# Reshaping an antibody Fv against the CCN1 VWFC domain

The antibody covered a largely hydrophobic stretch of β-strand and an adjoining loop on the VWFC domain of human CCN family member 1 (CCN1). All structures here were modelled, and every binding effect is a prediction rather than a measurement.

Target: RPCEYNSRIYQNGESFQPNCKHQCTCIDGAVGCIPLCPQELSLPNLGCPNPRLVKVTGQCCEEWVCD

Starting Fv: VH: QVQLVQSGAEVKKPGSSVKVSCKASGYTFTYYYMHWVRQAPGQGLEWMGEIIPYFGYIDYNQRFKGRVTITADESTSTAYMELSSLRSEDTAVYYCARPSPSSPFGLAIWGQGTLVTVSS VL: DIVMTQTPLSLSVTPGQPASISCRSSQSDSDPDFPDFLHWYLQKPGQSPQLLIYEVSNRASGVPDRFSGSGSGTDFTLKISRVEAEDVGVYYCMQDLGNEYTFGQGTKLEIK

A model of the two together, with the target as the first chain:
Amino acid sequence: RPCEYNSRIYQNGESFQPNCKHQCTCIDGAVGCIPLCPQELSLPNLGCPNPRLVKVTGQCCEEWVCD
Amino acid sequence: QVQLVQSGAEVKKPGSSVKVSCKASGYTFTYYYMHWVRQAPGQGLEWMGEIIPYFGYIDYNQRFKGRVTITADESTSTAYMELSSLRSEDTAVYYCARPSPSSPFGLAIWGQGTLVTVSS
Amino acid sequence: DIVMTQTPLSLSVTPGQPASISCRSSQSDSDPDFPDFLHWYLQKPGQSPQLLIYEVSNRASGVPDRFSGSGSGTDFTLKISRVEAEDVGVYYCMQDLGNEYTFGQGTKLEIK
Repeated sequence: RPCEYNSRIYQNGESFQPNCKHQCTCIDGAVGCIPLCPQELSLPNLGCPNPRLVKVTGQCCEEWVCD
Repeated sequence: QVQLVQSGAEVKKPGSSVKVSCKASGYTFTYYYMHWVRQAPGQGLEWMGEIIPYFGYIDYNQRFKGRVTITADESTSTAYMELSSLRSEDTAVYYCARPSPSSPFGLAIWGQGTLVTVSS
Repeated sequence: DIVMTQTPLSLSVTPGQPASISCRSSQSDSDPDFPDFLHWYLQKPGQSPQLLIYEVSNRASGVPDRFSGSGSGTDFTLKISRVEAEDVGVYYCMQDLGNEYTFGQGTKLEIK
């Protein structure tokens, strides 16, 4: 079955990116998504004081920076 | 009719583990995320993590620091959430929830909740 | 970490009167390539949460048209045009900005 997402029709098995951080697929009428920036979801290892995500010019995924 | 039916209430001691089940029916279990959300007494909602069997993808709220394990049994259409090293502040109602077909990010279907009480 | 701040934390409304609930994200910059996935839930007394509004402004199935959502960037609003007795409960916003799902602290709505 096709999917309707954000006013657009996607065929069964069709993949699309609703934004730069997600890859989505139409699964027999259901829209399923996975993240494209998994590194944003994990805190840095020890030795990173005051960790924070920052935007990096020219790329969608943000990067962790430390003091 | 889409349903999520959770296991019954549990009373646990600090330091132990609890495993809550969520049996899905009325839809293709593997095609949808299953989320886990908890609510301490008198408090708001807290997202714990998610699984989608179709992609083999699992993600956790880092605030639980590896104490949560989310699994799924496709043969029984049942999702599980196990929380280890229980503390009194883990006393809460635990919900499973599933998105709608048209909005993969909004949680449209919720289980009835499972009260887990952690007391010494 | 992203914090979702709801205002007010509670309100008491005469039946038939409007109500408005605000939800603000602590994320300071909008990313035009990363849409805001903001949702609203109602938890009626003794019940599981139910989805009211998904992706800012879309009503979930079975939700009356007196409920509407709006907003963009970091500021979002849920409006109830005419509050009814069945609208009593706690309202939560929730957002995914690419990190983790985050709920607001909740807004309790009571009938005056």

Numbering is sequential along each chain. Heavy-chain aromatics lay along target I27 to P35, with P104 and F105 of CDR-H3 against target Y5, H22, V31 and C33. The light chain's CDR-L1 covered target N19 to H22.

## Heavy-chain I52->Y and F55->Y, light-chain F37->L

These substitutions were predicted to improve binding greatly, and the candidate became the working design. Heavy-chain Y52 rested on target G32 and I34, where isoleucine had only grazed G32, and Y55 hydrogen-bonded to target T25. Light-chain L37 drew back from target H22, while D29 gained a salt bridge to target K55. No single substitution could take the credit.

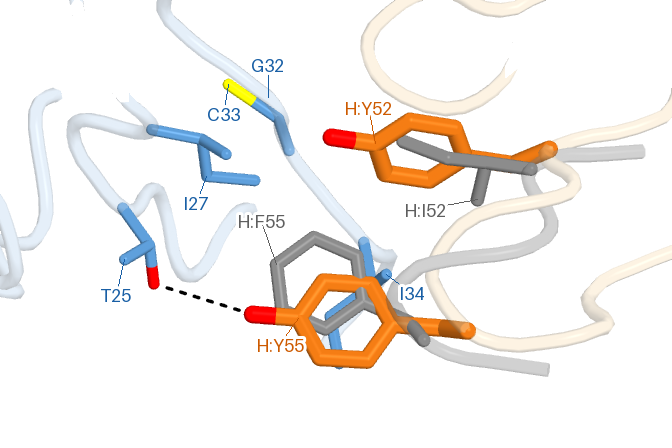
Heavy-chain F55->Y and I52->Y beside target T25, G32 and I34, with old side chains gray, new ones orange and target residues blue. Only one of the repeated predictions is pictured each time, with dashes for its possible hydrogen bonds; some don't hold up in repeat predictions, and the text doesn't count them.

## Heavy-chain Y55->F, light-chain D33->N

Compared with the working design, this pair produced slightly tighter predicted binding and was kept. Removing the heavy-chain hydroxyl ended the bond to target T25 but preserved contact with I34. The light chain lost its backbone hydrogen bond to target C20 and its salt bridge to K55, so the contacts did not explain the gain.

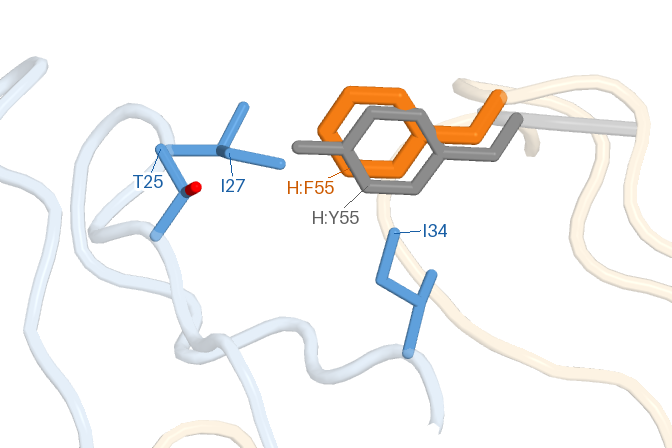
Heavy-chain Y55->F beside target T25, I27 and I34.

## Heavy-chain P104->Y, light-chain N99->E

This candidate was a far weaker predicted binder and was dropped. Heavy-chain P104 had fitted against target Y5, V31 and C33, and light-chain N99 against target L41. The new complex could not be placed reliably, leaving crowding by tyrosine, or a charge beside leucine, as conjectures.

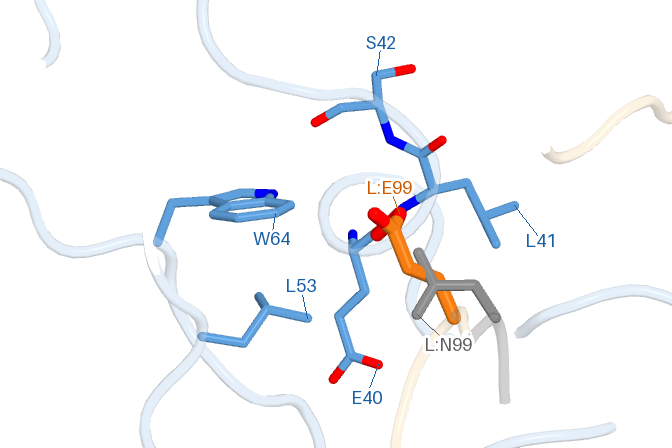
Light-chain N99->E near target E40, L41 and L53, with the old binder laid onto the new pose.

## Heavy-chain Y31->H and F105->M

These substitutions were expected to impair binding severely and were discarded. Y31 had covered target I27, D28 and A30, while F105 had met target Y5, H22 and C33. No dependable pose emerged; either large ring may have supplied packing that its replacement could not.

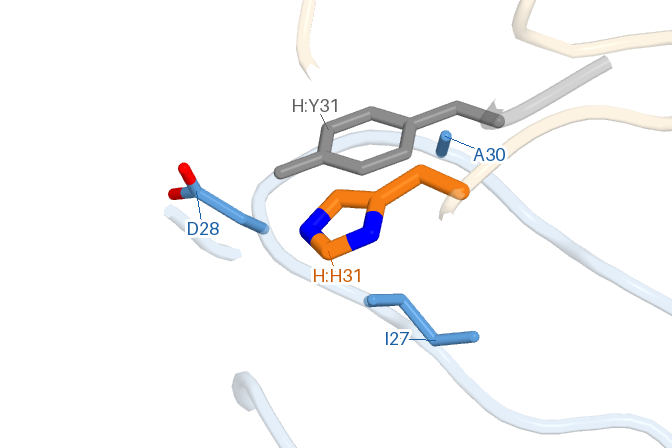
Heavy-chain Y31->H beside target I27, D28 and A30.

## Light-chain D31->N, F34->G and P35->I

This set produced looser predicted binding and was not kept. Glycine removed the ring lying against target K21 and H22, N31 made no lasting contact, and light-chain N99 left target L41. New contacts, including I35 with target C20 and hydrogen bonds to target K21 and K55, apparently did not compensate.

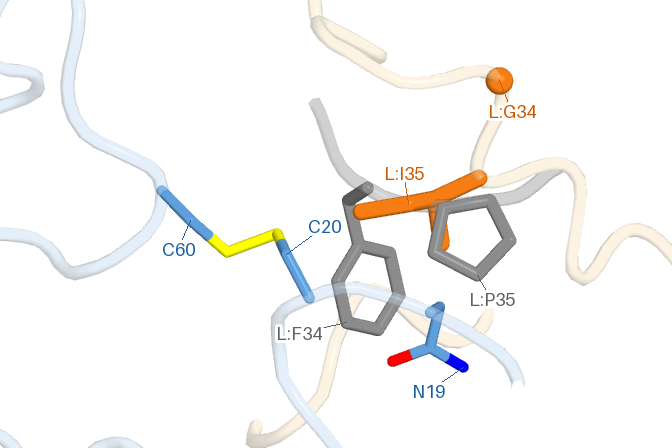
Light-chain P35->I and F34->G near target N19, C20 and C60, with the old binder laid onto the new pose.

## Heavy-chain Y31->H and P104->N, light-chain G98->F

As a variant of the working design, this was a much weaker predicted binder and was set aside. It altered heavy-chain contacts around target I27 and V31 and added bulk where light-chain G98 had skimmed target H22 and L41. Without a trustworthy pose, the cause remained open.

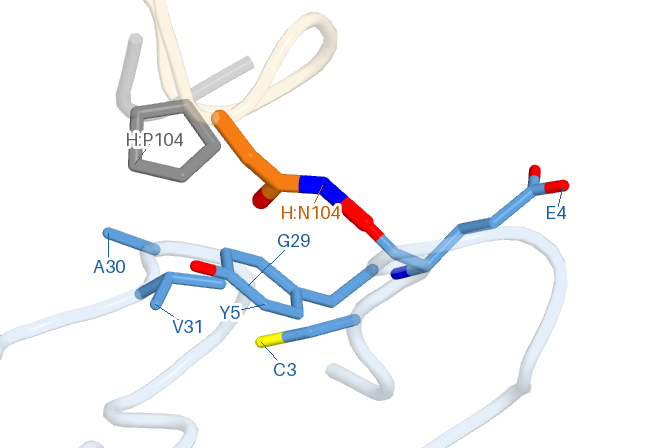
Heavy-chain P104->N near target Y5, A30 and V31, with the old binder superposed.

## Heavy-chain Y52->H, light-chain N99->M

This pair made little difference to predicted binding, and the working design stood. Heavy-chain H52 only brushed the strand that tyrosine had covered, whereas light-chain M99 spread from target L41 to E40 and L53. A loss and a gain may have cancelled.

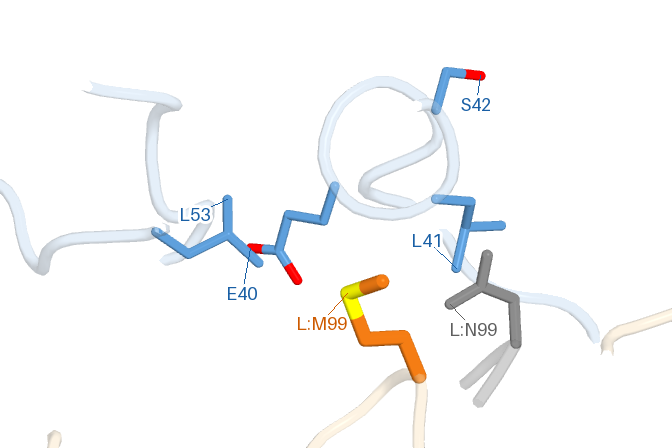
Light-chain N99->M beside target E40, L41 and L53.

## Light-chain D29->L, S30->L and F34->G

These substitutions produced roughly equivalent predicted binding and were not retained. Neither leucine settled on the target, and glycine gave up target K21 and H22. Light-chain D31, however, reached target N19 and hydrogen-bonded to the backbone of target C20, perhaps offsetting the missing ring.

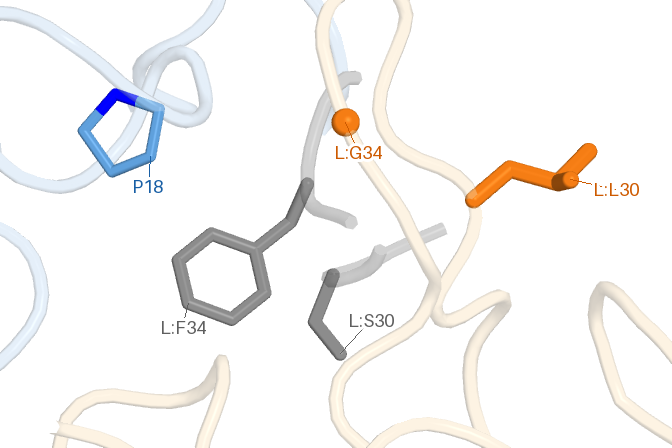
Light-chain F34->G and S30->L with target P18, the old binder superposed.

## Light-chain D29->P and P35->I

This candidate was predicted to be an equally effective binder, so the working design stayed. I35 added target P18 to its N19 contact, and light-chain S30 hydrogen-bonded to target K55. Against that, heavy-chain Y52 and F55 both left target I34.

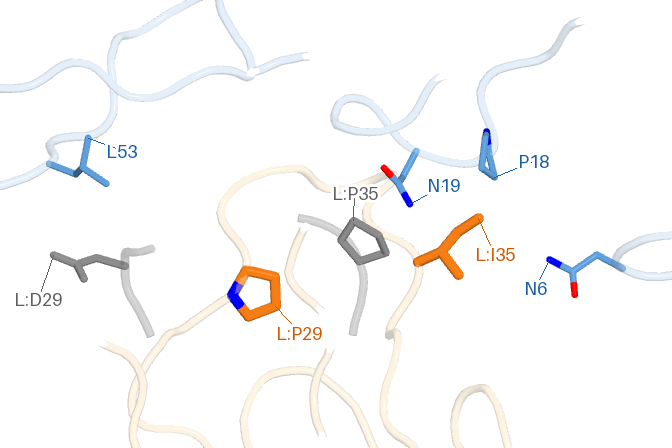
Light-chain P35->I and D29->P with target P18, N19 and L53.

## Heavy-chain F105->S, light-chain D29->K

The pair was predicted to impair binding sharply and was dropped. Light-chain D29 had made no stable contact, whereas heavy-chain F105 had spanned target Y5, H22 and C33. Trading that ring for a small polar group seemed the likelier cause, although the new pose was too uncertain to read.

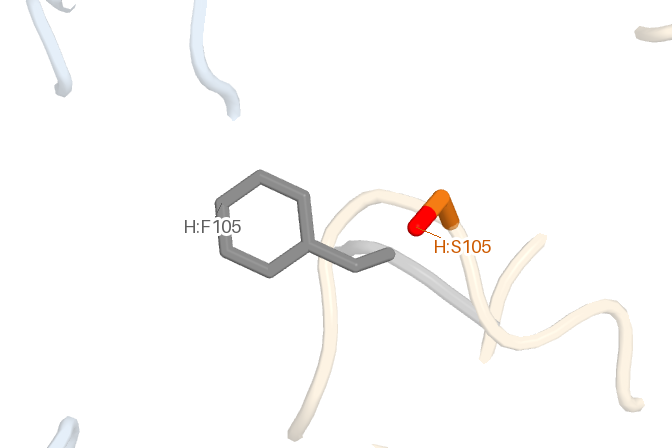
Heavy-chain F105->S with the old binder superposed and no target residue close enough to draw.

## Heavy-chain Y33->E and P101->E

Together these produced slightly tighter predicted binding and entered the working design. Y33 had hydrogen-bonded to the backbone of target C33, and the P101 backbone to that of target V31. Both bonds went, but E101 formed a salt bridge with target R1, which plausibly repaid the loss.

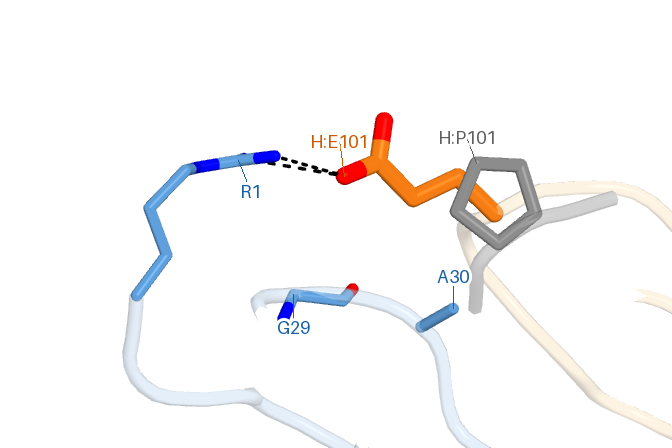
Heavy-chain P101->E beside target R1, G29 and A30.

## Light-chain D31->L and P35->K

This variant was a comparable predicted binder and was not adopted. L31 leaned on target E62, where aspartate had only grazed target C20 and C60, while K35 lost proline's contact with target N19. This edge of the interface seemed tolerant of such exchanges.

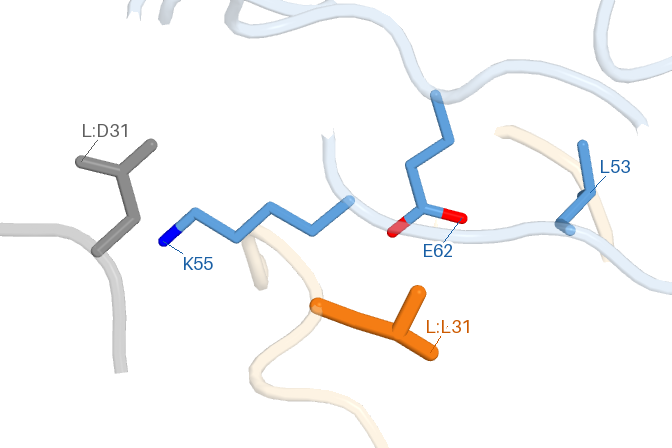
Light-chain D31->L near target L53, K55 and E62, with the old binder superposed.

## Heavy-chain Y52->K and E101->T

These substitutions were computed to weaken binding greatly and were rejected. T101 lost the salt bridge to target R1, and the antibody took a different pose, with K52 at target S7 and I9 instead of G32. The original placement may have depended on the ring, the charge pair or both.

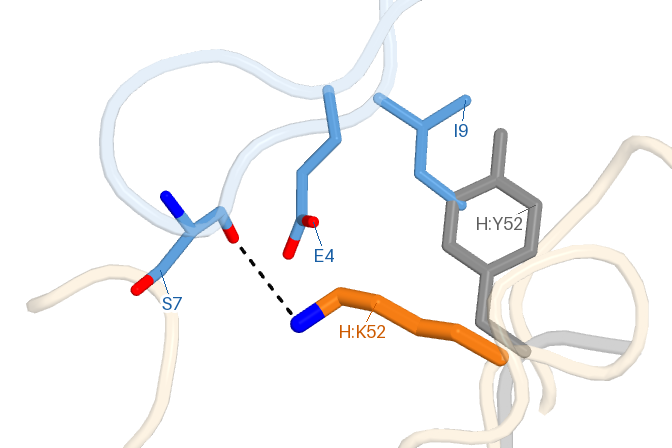
Heavy-chain Y52->K near target E4, S7 and I9, with the old binder laid onto the new pose.

## Heavy-chain Y52->I and E101->P

Restoring these starting residues produced far looser predicted binding, and neither was kept. P101 recovered its backbone bond to target V31 but gave up target R1, and I52 merely brushed target C33. With heavy-chain Y33 already gone, the antibody perhaps had too little hold on that strand.

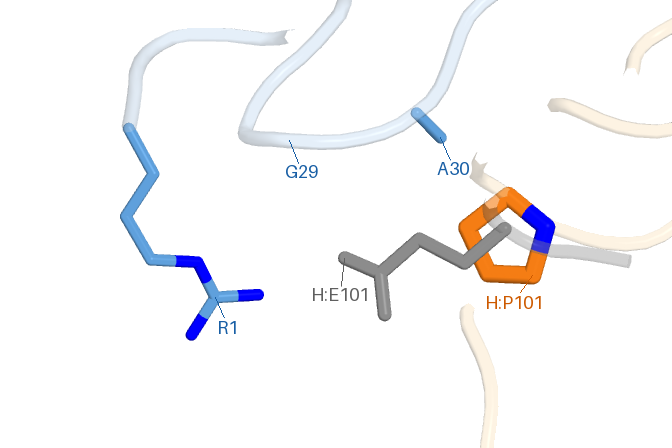
Heavy-chain E101->P beside target R1, G29 and A30.

## Heavy-chain F55->Y, light-chain F34->G

This candidate was a weaker predicted binder than the working design and was dropped. Heavy-chain Y55 regained the hydrogen bond to target T25 but left I27. Light-chain G34 surrendered packing from target N19 through H22, a loss the new bond may not have covered.

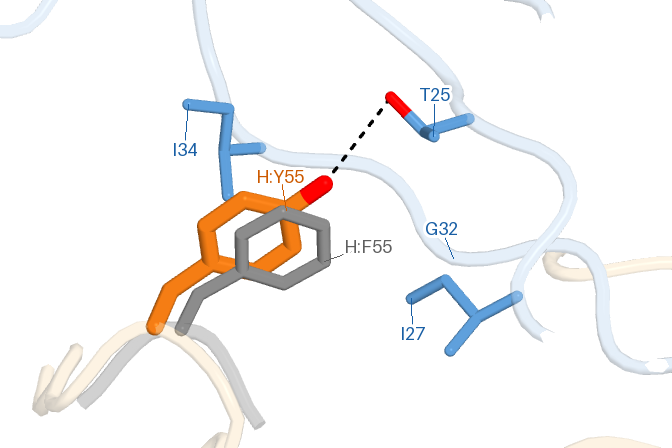
Heavy-chain F55->Y beside target T25, I27 and I34.

## Heavy-chain Y57->L and F105->G

This pair was expected to impair binding severely and was discarded. Y57 had lain over target I34 and P35, and F105 against target Y5, P18, H22 and C33. No reliable pose remained, consistent with a need for one or both rings.

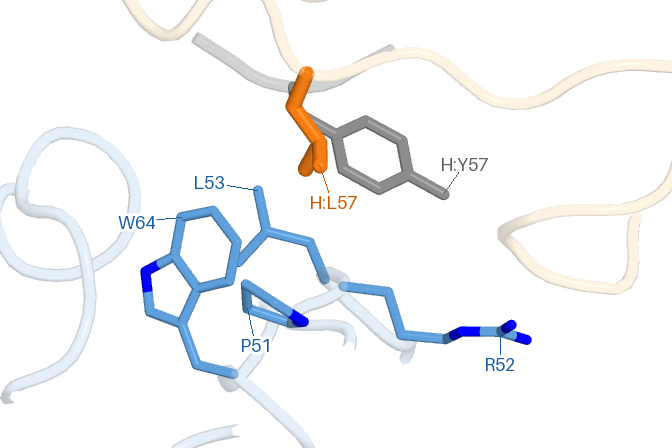
Heavy-chain Y57->L near target P51, R52, L53 and W64, with the old binder laid onto the new pose.

## Heavy-chain Y52->I, light-chain N33->D

These reversions produced looser predicted binding and were not kept. Light-chain D33 restored the backbone bond to target C20, but heavy-chain I52 lost the packing against target G32, and F55 slipped off target I27. Since heavy-chain E101 remained, the result suggested a contribution from Y52, without isolating it.

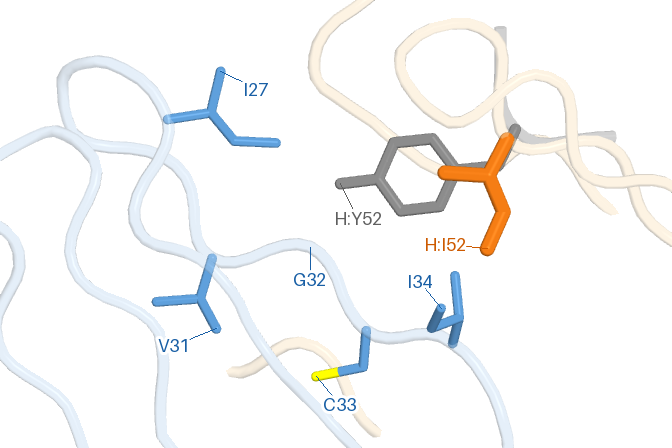
Heavy-chain Y52->I beside target I27, G32, C33 and I34.

## Heavy-chain Y33->E, I52->Y and P101->E, light-chain D33->N and F37->L

The best design carried these substitutions. It was predicted to bind far better than the starting Fv, with moderate confidence in the modelled interface.

Final Fv: VH: QVQLVQSGAEVKKPGSSVKVSCKASGYTFTYYEMHWVRQAPGQGLEWMGEIYPYFGYIDYNQRFKGRVTITADESTSTAYMELSSLRSEDTAVYYCARPSESSPFGLAIWGQGTLVTVSS VL: DIVMTQTPLSLSVTPGQPASISCRSSQSDSDPNFPDLLHWYLQKPGQSPQLLIYEVSNRASGVPDRFSGSGSGTDFTLKISRVEAEDVGVYYCMQDLGNEYTFGQGTKLEIK

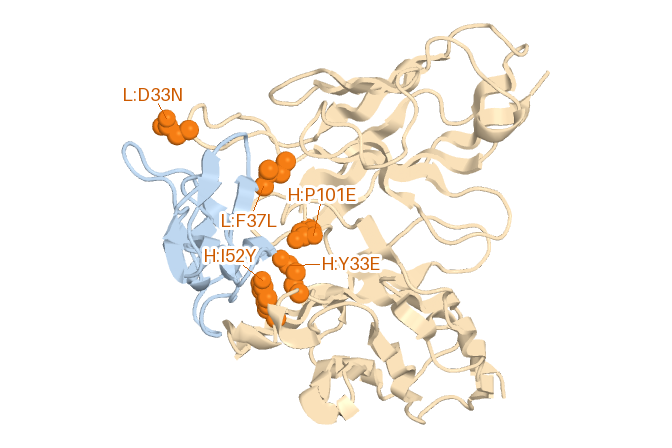
The final complex, with the target pale blue, the binder pale orange and side chains that differ from the start as orange spheres.

## What the target wanted

The predictions favored heavy-chain aromatics along target I27 to P35: Y31, Y32, Y52, Y54, F55 and Y57. Every candidate that exchanged Y52 for a non-aromatic residue fared worse, while histidine was tolerated. The predictions also favored compact P104 and aromatic F105 in the heavy chain against target Y5 and C33. Heavy-chain E101 opposite target R1 came with a slight gain, alongside E33. Substitutions always came in groups, so these assignments remain inferences.

The light chain was more forgiving. Its F34 covered target N19 to H22, and candidates with glycine there at best broke even. Extra peripheral hydrogen bonds brought no dependable gain. The main things to avoid were replacing heavy-chain Y31, P104 or F105, which always accompanied the loss of a reliable pose, and removing heavy-chain Y52 and E101 together.